# Editing an antibody against ribosomal silencing factor RsfS

The target is the ribosomal silencing factor RsfS from Alphaproteobacteria, or possibly one domain of it. Its binding site spans strands, loops and helices, mixing hydrophobic and charged side chains.

Target sequence: MAVTSLDDDKARDIVTIDLAGKSSLADHLVIASGTSQRQVVAMADHLMEKLKAQGLKGLFAEGKEQGDWVVVDAFDVIIHLFRPEVRDFYNLEKMWNVELPESGASEENSEHIG

Starting antibody Fv: VH: QVQLQESGPGLVKPSETLSLTCTVSGFNVLYYFKHWVRQAPGKGLEWLGVIDLPLNAYYNTPFTSRLTISVDTSKNQFSLKLSSVTAADTAVYYCARTSAELINHWGQGTLVTVSS VL: EIVLTQSPDFQSVTPKEKVTITCRASQSIGSNLHWYQQKPDQSPKLLIKHASTLLSGIPSRFSGSGSGTDFTLTINSLEAEDAATYYCQQLSWDSSTFGQGTKLEIK

In silico complex, binder last:
Amino acid sequence: MAVTSLDDDKARDIVTIDLAGKSSLADHLVIASGTSQRQVVAMADHLMEKLKAQGLKGLFAEGKEQGDWVVVDAFDVIIHLFRPEVRDFYNLEKMWNVELPESGASEENSEHIG
Amino acid sequence: QVQLQESGPGLVKPSETLSLTCTVSGFNVLYYFKHWVRQAPGKGLEWLGVIDLPLNAYYNTPFTSRLTISVDTSKNQFSLKLSSVTAADTAVYYCARTSAELINHWGQGTLVTVSS
Amino acid sequence: EIVLTQSPDFQSVTPKEKVTITCRASQSIGSNLHWYQQKPDQSPKLLIKHASTLLSGIPSRFSGSGSGTDFTLTINSLEAEDAATYYCQQLSWDSSTFGQGTKLEIK
């Protein structure tokens, strides 16, 4: 499983987003941080290796050349691996409305952007 | 191998809608920010808009009334529609996406001429 | 809206010389400024991200500097293949702006 692999590699701030009702592309989105470009690439490589061993074909990762933001496509789950400063810049959790507290949140404050 | 390819009519009549499709391969269209950029002949790059991962679209201000960017997830495509075109909309249109290198994946571009 | 103004618009340059291109933002954008090279009939190519970080595979004669509103792209010892149009870009998650471009030609 993707979360177990990332946890074994000491990924930080692992967030899983259930895409039900939000997107039909995958079941889950996983977002995690590595402390360095090398760790981000290593986490992606280890994850890809484990998924291939489970029989998944056609996997690939993108962004490994730089290690700032790597995307691993595992069909039912999409994994985004970031360095922390890059993660803060793109803020995918807020984009998918995960960082906002659901308790006490008002629907009136959920505006469209654009 | 990540690739983006623009497709659509190369000639559009004035006042009609310019419609282009970007077909992507090597990645899923929902993984990244998807951009449209154009370049009129002999002119500079002009950013048109972006559609984000949850599919919210944001447009450059001059285009907000005429531009629609959309995604067809089942075909792994995203699209541009620009309504009420004039000769000023003649340009090479690029689709592009954000990656770890920011916007470092571009289609080859397709020329669209607006002419009678 | 953020406006990026490049200078010069055009420069004719002798090989081996140093070239400096500036980009000025209408308001502070920190280091969120990126540089692209575009050769004729080609798609733009990203050279430098976040003002000063050179992308992998880009020759070390290219460098970038600046923050806030004033940014510079430098080409040390120009090569003939560097004849192109150069663009600065501001990019955020919901918007982007390009400068008007600087065309470099070889004398």
């Amino acid at each position: 499983m993707a979360v177990t692999s990332l946890d074994d590699d000491k990924a930080r701030d692992i967030v899983t987003i259930d895409l039900a009702g939000k997107s039909s592309l995958a079941d889950h989105l996983v977002i995690a941080s590595g402390t360095s470009q090398r760790q981000v690439v290593a986490m992606a490589d280890h994850l890809m290796e484990k998924l291939k061993a489970q029989g998944l074909k056609g996997l690939f990762a993108e962004g490994k050349e730089q290690g700032d933001w790597v995307v691993v496509d595992a069909f039912d789950v999409i994994i985004h691996l970031f360095r922390p400063e890059v993660r803060d810049f793109y803020n995918l959790e807020k984009m998918w409305n995960v960082e906002l507290p659901e308790s006490g949140a008002s629907e009136e404050n959920s505006e469209h952007i654009g | 191998q990540v690739q983006l390819q623009e497709s659509g009519p190369g000639l559009v009549k004035p006042s009609e809608t310019l419609s282009l499709t970007c077909t992507v391969s090597g990645f899923n269209v929902l993984y990244y920010f998807k951009h449209w950029v154009r370049q009129a002949p002999g002119k500079g790059l002009e950013w048109l808009g972006v559609i984000d991962l949850p599919l919210n679209a944001y447009y450059n201000t001059p285009f907000t009334s005429r531009l629609t960017i959309s995604v067809d997830t089942s075909k792994n495509q995203f699209s541009l529609k620009l309504s009420s075109v004039t000769a000023a909309d003649t340009a090479v249109y690029y689709c592009a996406r954000t990656s770890a290198e920011l916007i470092n994946h571009w289609g080859q571009g397709t020329l669209v001429t607006v002419s009678s | 809206e953020i406006v990026l103004t490049q200078s010069p618009d055009f420069q004719s340059v002798t090989p081996k010389e140093k070239v400096t291109i500036t980009c000025r933002a209408s308001q502070s954008i920190g280091s969120n400024l990126h540089w692209y090279q575009q050769k004729p009939d080609q798609s733009p190519k990203l050279l430098i991200k976040h003002a000063s970080t050179l992308l992998s595979g880009i020759p070390s004669r290219f460098s970038g500097s600046g923050s806030g509103t004033d940014f510079t792209l430098t080409i040390n010892s120009l090569e003939a293949e560097d004849a192109a149009t150069y663009y600065c870009q501001q990019l955020s998650w919901d918007s982007s702006t390009f400068g008007q471009g600087t065309k470099l030609e070889i004398k």

Numbering runs sequentially along each chain, and binder residues are marked heavy or light. All structures here are predicted, and the binding outcomes are computed from their interfaces, not measured.

Initially, heavy Y31, Y32 and F33 in CDR-H1 cover a patch around target W69 and V71, while CDR-H2 meets target M95. Heavy R97 forms a salt bridge with target E62, and light K49 with target D68. Each candidate is made from the parent, the best design so far.

## Candidate 1

What follows from the heavy edits Y to I at position 32, L to D at position 53 and R to Y at position 97?

Result: The candidate comes out behind in the prediction, so the parent stays. No reliable pose emerges. Plausible costs are losing heavy Y32's aromatic packing, breaking the salt bridge to target E62, and putting a charge against hydrophobic target L92, M95 and W96.

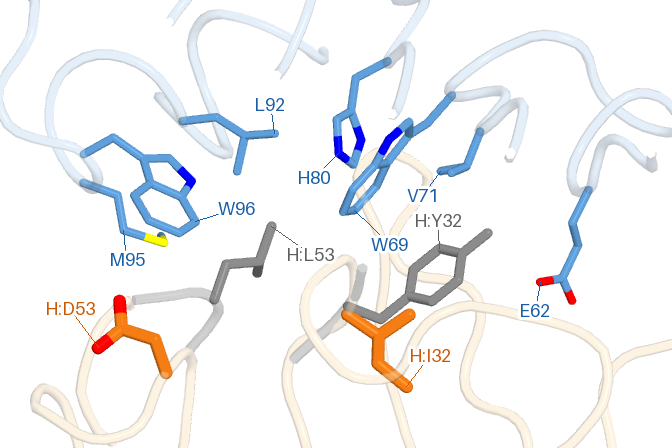
Heavy L to D at position 53 and Y to I at position 32 are overlaid on the parent's pose, with old side chains gray, new ones orange and target residues, including W69 and M95, blue. Each close-up shows one of several predicted models, with close polar atoms joined by dashes; only those that persist from model to model count as bonds in the text.

## Candidate 2

How does CDR-L3 respond to light L to Y at position 91 and W to N at position 93?

Result: This candidate is predicted to bind more tightly and becomes the parent. Light L91 only grazes target F89, whereas tyrosine packs against both target F89 and Y90. Light W93 has no stable contact, but asparagine hydrogen-bonds to the backbone of target Y90 and N91.

An aromatic ring seems suited to the aromatic pair, and a small amide to the accessible backbone, though neither edit is tested alone. The pose also shifts, bringing heavy F33 onto target L92 and heavy L53 onto target H80.

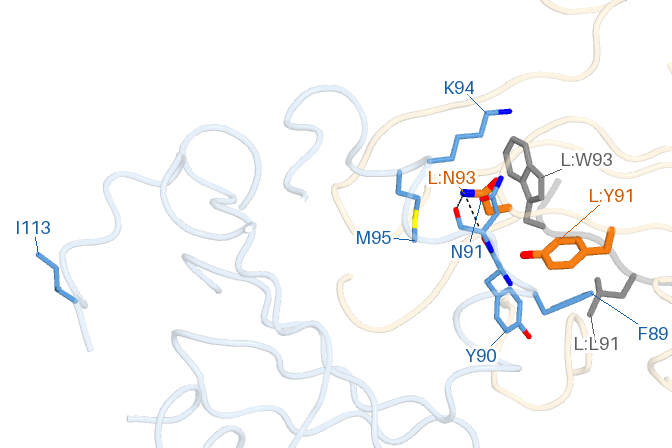
Light W to N at position 93 and L to Y at position 91 appear with target F89, Y90 and N91.

## Candidate 3

What happens with heavy Y to V at position 32, D to I at position 52 and N to I at position 56?

Result: The calculation strongly disfavors the set. In the parent, heavy Y32 hydrogen-bonds to target E62 and lies against target W69 and V71, while heavy D52 meets target M95 and heavy N56 makes little contact. Valine lacks tyrosine's reach and polar tip, but without a dependable pose the cause remains uncertain.

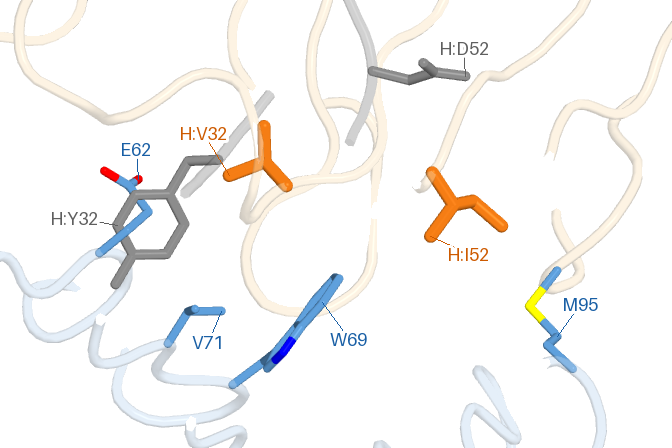
Heavy Y to V at position 32 and D to I at position 52 appear with target E62, W69, V71 and M95.

## Candidate 4

What is the effect of heavy Y to R at position 32 and A to Y at position 100?

Result: The prediction is essentially unchanged, and the parent stays. Heavy R32 retains contact with target W69 and forms a salt bridge to target E62, but gives up target V71. Heavy Y100 reaches target Q66 and D68, where alanine offers little. The shifted pose trades other contacts too, so gains and losses may cancel.

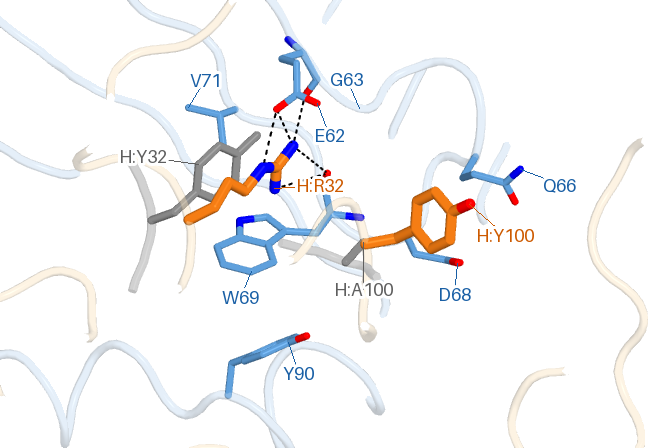
Heavy Y to R at position 32 and A to Y at position 100 appear with target E62, Q66, D68 and W69.

## Candidate 5

How does heavy A to V at position 100 fare alongside light N to Y at position 93?

Result: The predicted effect is negative. Valine turns a glancing contact with target W69 into packing, but light Y93 loses asparagine's backbone hydrogen bonds, and the pose shifts. Like the original tryptophan, tyrosine finds no steady partner, suggesting that large rings fit poorly at light 93.

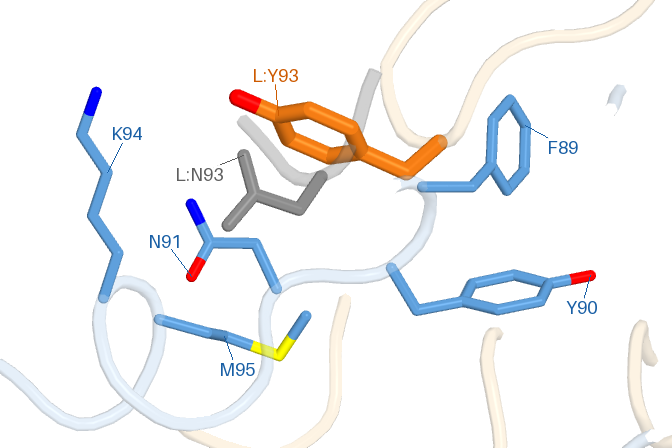
Light N to Y at position 93 appears with target F89, Y90 and N91.

## Candidate 6

What comes of heavy P to V at position 54, with light H to M at position 50 and L to Q at position 55?

Result: The candidate comes out ahead in the prediction, and all three edits carry forward. Heavy V54 keeps proline's packing against target I17 and M95, although the backbone hydrogen bond to target K22 is absent in this model. Light M50 meets target F89 as histidine does, and light 55 stays out of contact. These contacts do not explain the gain.

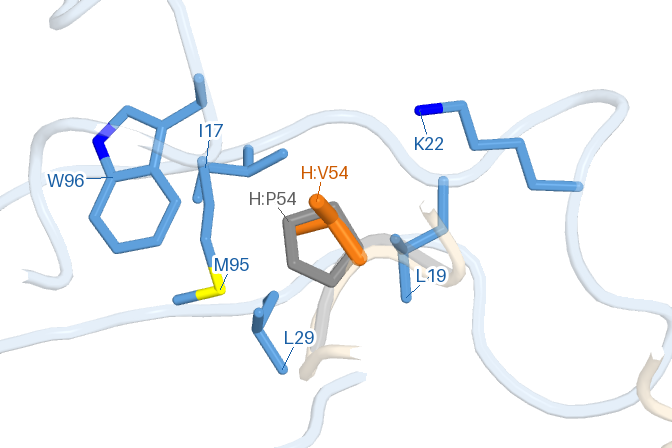
Heavy P to V at position 54 appears with target I17, K22 and M95.

## Candidate 7

What if heavy L to R at position 30 and Y to F at position 32 accompany light Y to V at position 91?

Result: Binding is predicted to be much weaker, and the antibody cannot be placed reliably. The edits put a charge where leucine meets target I78, remove the hydroxyl available to target E62, and take a ring away from target F89 and Y90. Any of these could contribute.

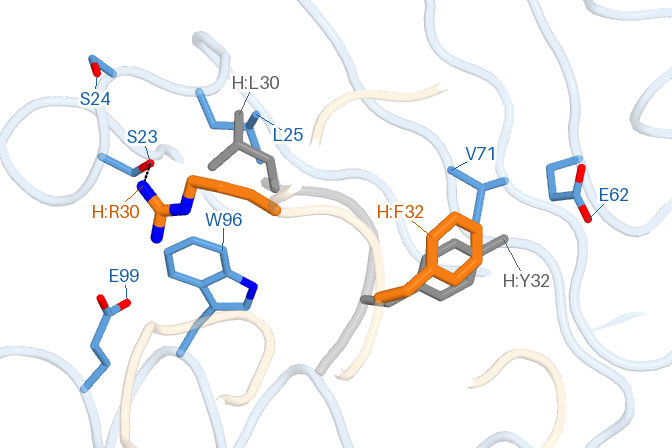
Heavy L to R at position 30 and Y to F at position 32 appear with target L25, E62 and V71.

## Candidate 8

How do heavy Y to D at position 31 and S to E at position 99 combine with light Y to L at position 91?

Result: The candidate falls far behind in the prediction, with no trustworthy pose. The parent's heavy Y31 covers target F60, V71 and I78 and hydrogen-bonds to target D73. Aspartate probably sacrifices that packing and repels the target's acid. Light 91 also loses its ring, while heavy S99's backbone bond to target Y90 need not depend on serine.

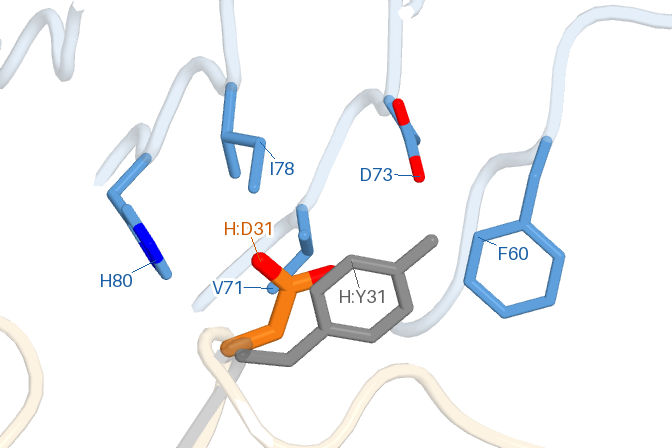
Heavy Y to D at position 31 is overlaid on the parent's pose with target F60, V71, D73 and I78.

## Candidate 9

What do heavy N to R at position 28 and light D to N at position 94 do together?

Result: The calculation disfavors them. Heavy N28 only brushes target L25, while arginine packs there and forms a salt bridge to target D73. However, light 94 loses its salt bridge to target K94, and neighboring light N93 loses its backbone hydrogen bonds. The disruption of CDR-L3 appears to outweigh the new ion pair.

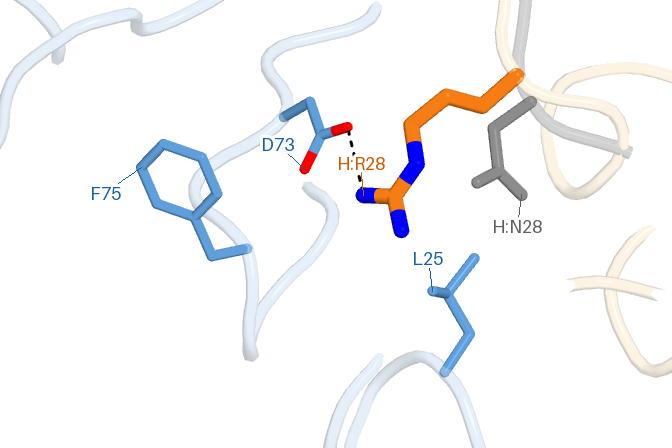
Heavy N to R at position 28 appears with target L25, D73 and F75.

## Candidate 10

How does CDR-H2 take heavy V to I at position 54 and N to S at position 56?

Result: This candidate is predicted to bind more weakly. Heavy I54 keeps target I17 but loses target M95, and serine drops asparagine's faint contacts with target K22 and M95. Shape may matter more here than added hydrophobic bulk, though the two effects cannot be separated.

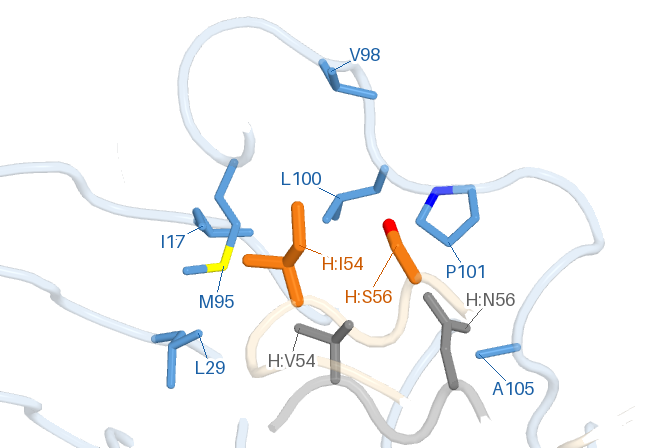
Heavy V to I at position 54 and N to S at position 56 appear with target I17, L29 and M95.

## Candidate 11

What follows from heavy L to E at position 30, with light M to H at position 50 and Y to L at position 91?

Result: The predicted effect is strongly negative, and the pose is unresolved. Glutamate is probably a poor replacement for leucine against hydrophobic target I78. Both light edits also undo parts of earlier favored combinations around target F89.

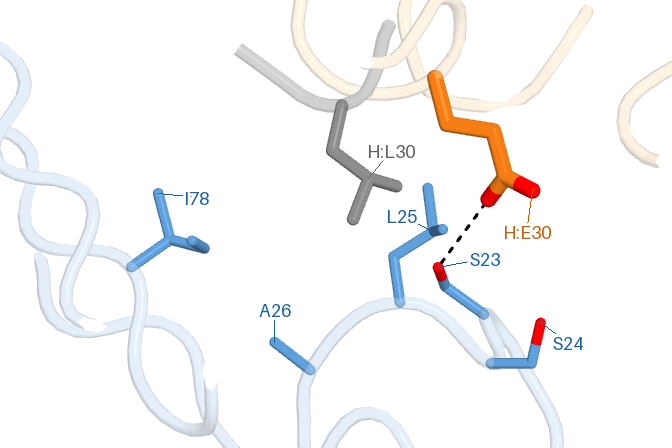
Heavy L to E at position 30 appears with target L25, A26 and I78.

## Candidate 12

What happens when heavy V to P at position 54 joins light N to L at position 93?

Result: The pair comes out behind in the prediction. Light L93 packs against target F89 and Y90, but its side chain cannot make asparagine's hydrogen bonds. Heavy P54 trades target I17 for W96, and in the shifted pose heavy L30 and Y31 leave target I78. The new contacts apparently fail to repay these losses.

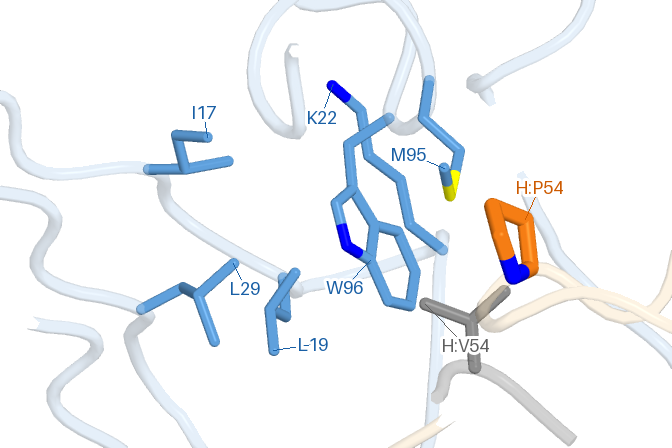
Heavy V to P at position 54 appears with target I17, M95 and W96.

## Candidate 13

How does CDR-H1 respond to heavy N to F at position 28 and Y to G at position 31?

Result: The calculation disfavors this by a wide margin. Heavy F28 gains packing against target L25, A26 and I78, and glycine makes a backbone hydrogen bond to target H80 as the pose moves. Neither seems to replace tyrosine's broad coverage of target F60, V71 and D73.

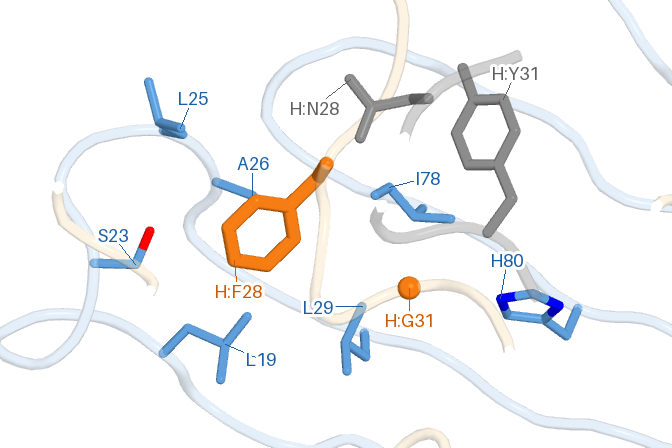
Heavy Y to G at position 31 and N to F at position 28 appear with target L25, A26, I78 and H80.

## Candidate 14

What is the effect of heavy N to S at position 28, S to D at position 99 and E to S at position 101?

Result: The calculation favors this candidate, which becomes the parent. Heavy D99 keeps the backbone hydrogen bond to target Y90, heavy 28 and 101 remain marginal contacts, and heavy Y32 loses its hydrogen bond to target E62. Moving the negative charge within CDR-H3 might help, but the contacts offer no clear explanation.

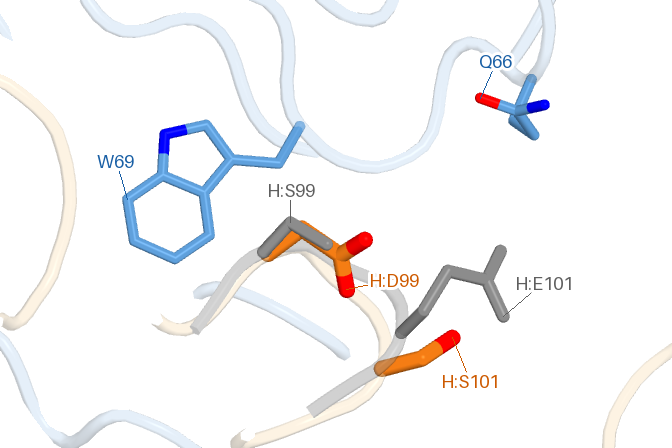
Heavy S to D at position 99 and E to S at position 101 appear with target Q66 and W69.

## Candidate 15

What comes of heavy Y to N at position 31, D to F at position 52 and S to M at position 101?

Result: The candidate is predicted to bind far more weakly, with no convincing pose. Asparagine probably cannot span tyrosine's hydrophobic patch, and phenylalanine may crowd target M95. Heavy S101 only skims target Y90, so methionine's role is unclear.

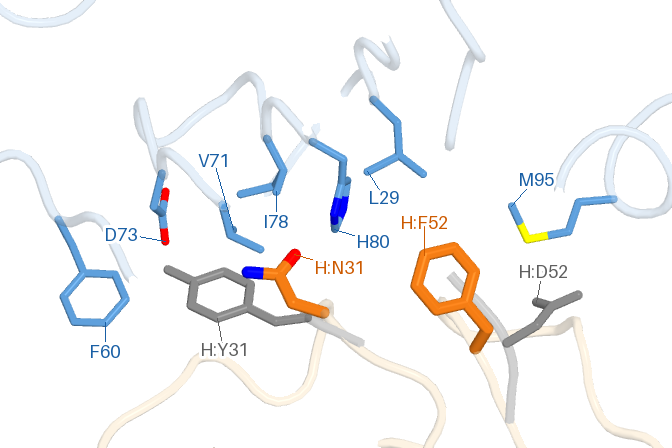
Heavy Y to N at position 31 and D to F at position 52 are overlaid on the parent's pose with target F60, D73 and M95.

## Candidate 16

How do heavy V to W at position 54 and R to N at position 97 fare?

Result: They land far behind in the prediction. Tryptophan reaches target I31, L92 and W96, but loses the contact with target L19 and the backbone bond to target K22 that valine makes in this parent. Heavy N97 gives up the salt bridge to target E62. The shifted pose puts heavy D99 near that same acid and pulls heavy Y32 off it, so repulsion and displaced packing may both contribute.

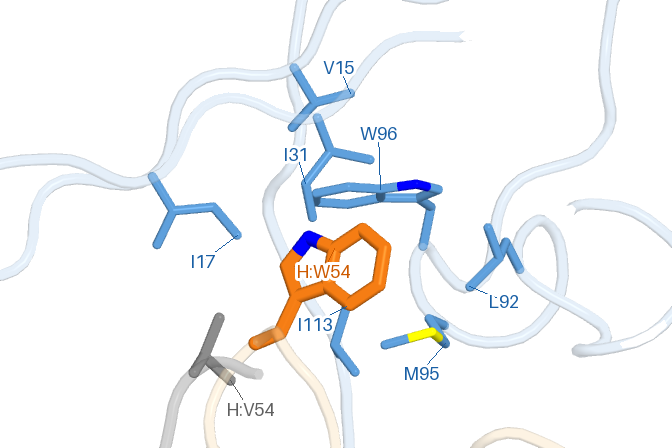
Heavy V to W at position 54 appears with target I17, I31, L92, M95 and W96.

## Candidate 17

What happens with heavy G to A at position 26, Y to L at position 31 and V to A at position 54?

Result: The predicted effect is negative, and the parent stays. Heavy L31 keeps tyrosine's packing partners but loses the hydrogen bond to target D73. Heavy A54 loses target L19 and K22, heavy 26 loses its faint contacts, and heavy Y32 leaves target W69 and V71. Retained packing may explain why this setback is milder than the others involving heavy 31.

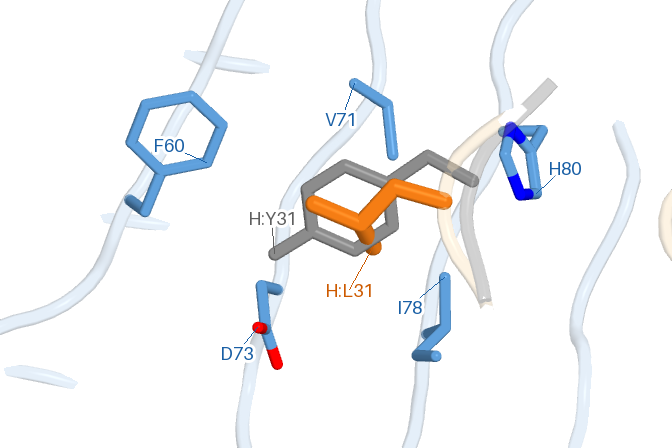
Heavy Y to L at position 31 appears with target F60, V71, D73 and I78.

## The resulting design

Candidate 14 is the overall best, far ahead of the start in the prediction, with a moderately confident modelled interface. It combines the edits of candidates 2, 6 and 14, giving heavy S28, V54, D99 and S101, and light M50, Q55, Y91 and N93.

Final sequence: VH: QVQLQESGPGLVKPSETLSLTCTVSGFSVLYYFKHWVRQAPGKGLEWLGVIDLVLNAYYNTPFTSRLTISVDTSKNQFSLKLSSVTAADTAVYYCARTDASLINHWGQGTLVTVSS VL: EIVLTQSPDFQSVTPKEKVTITCRASQSIGSNLHWYQQKPDQSPKLLIKMASTLQSGIPSRFSGSGSGTDFTLTINSLEAEDAATYYCQQYSNDSSTFGQGTKLEIK

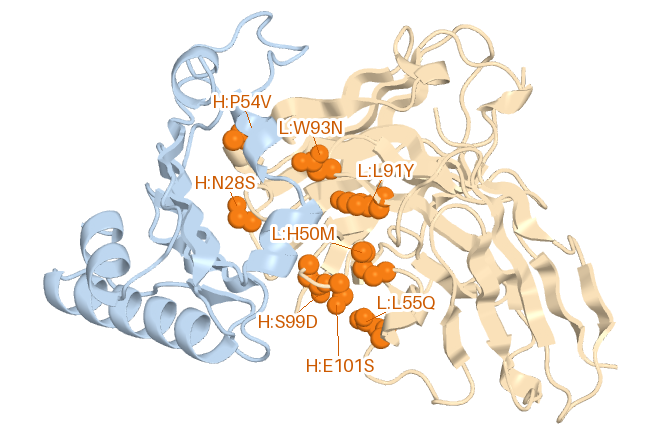
The final complex shows the target in pale blue and the binder in pale orange, with side chains that differ from the start as orange spheres.

## What RsfS wants from a binder

Every candidate combines edits, so preferences at single positions are inferences.

On the heavy chain, the predictions favor tyrosine at position 31, covering a hydrophobic patch while bonding to target D73. Heavy 32 suits a long side chain with a polar end, tyrosine or possibly arginine, and heavy R97 supplies a positive partner for target E62. Hydrophobic heavy L30, F33 and L53 add packing, and compact valine at heavy 54 fits against target I17 and M95.

On the light chain, the predictions favor an aromatic ring at position 91 against target F89 and Y90, with light M50 alongside. They also favor a small amide at light 93 for the target backbone and an acid at light 94 for target K94.

The predictions disfavor combinations that put charges at heavy 30 or 53, small or short polar residues at heavy 31, hydrophobic bulk at heavy 52 or light 93, or larger side chains at heavy 54. They favor keeping the salt bridges to target E62 and K94 over trading them for extra contacts elsewhere.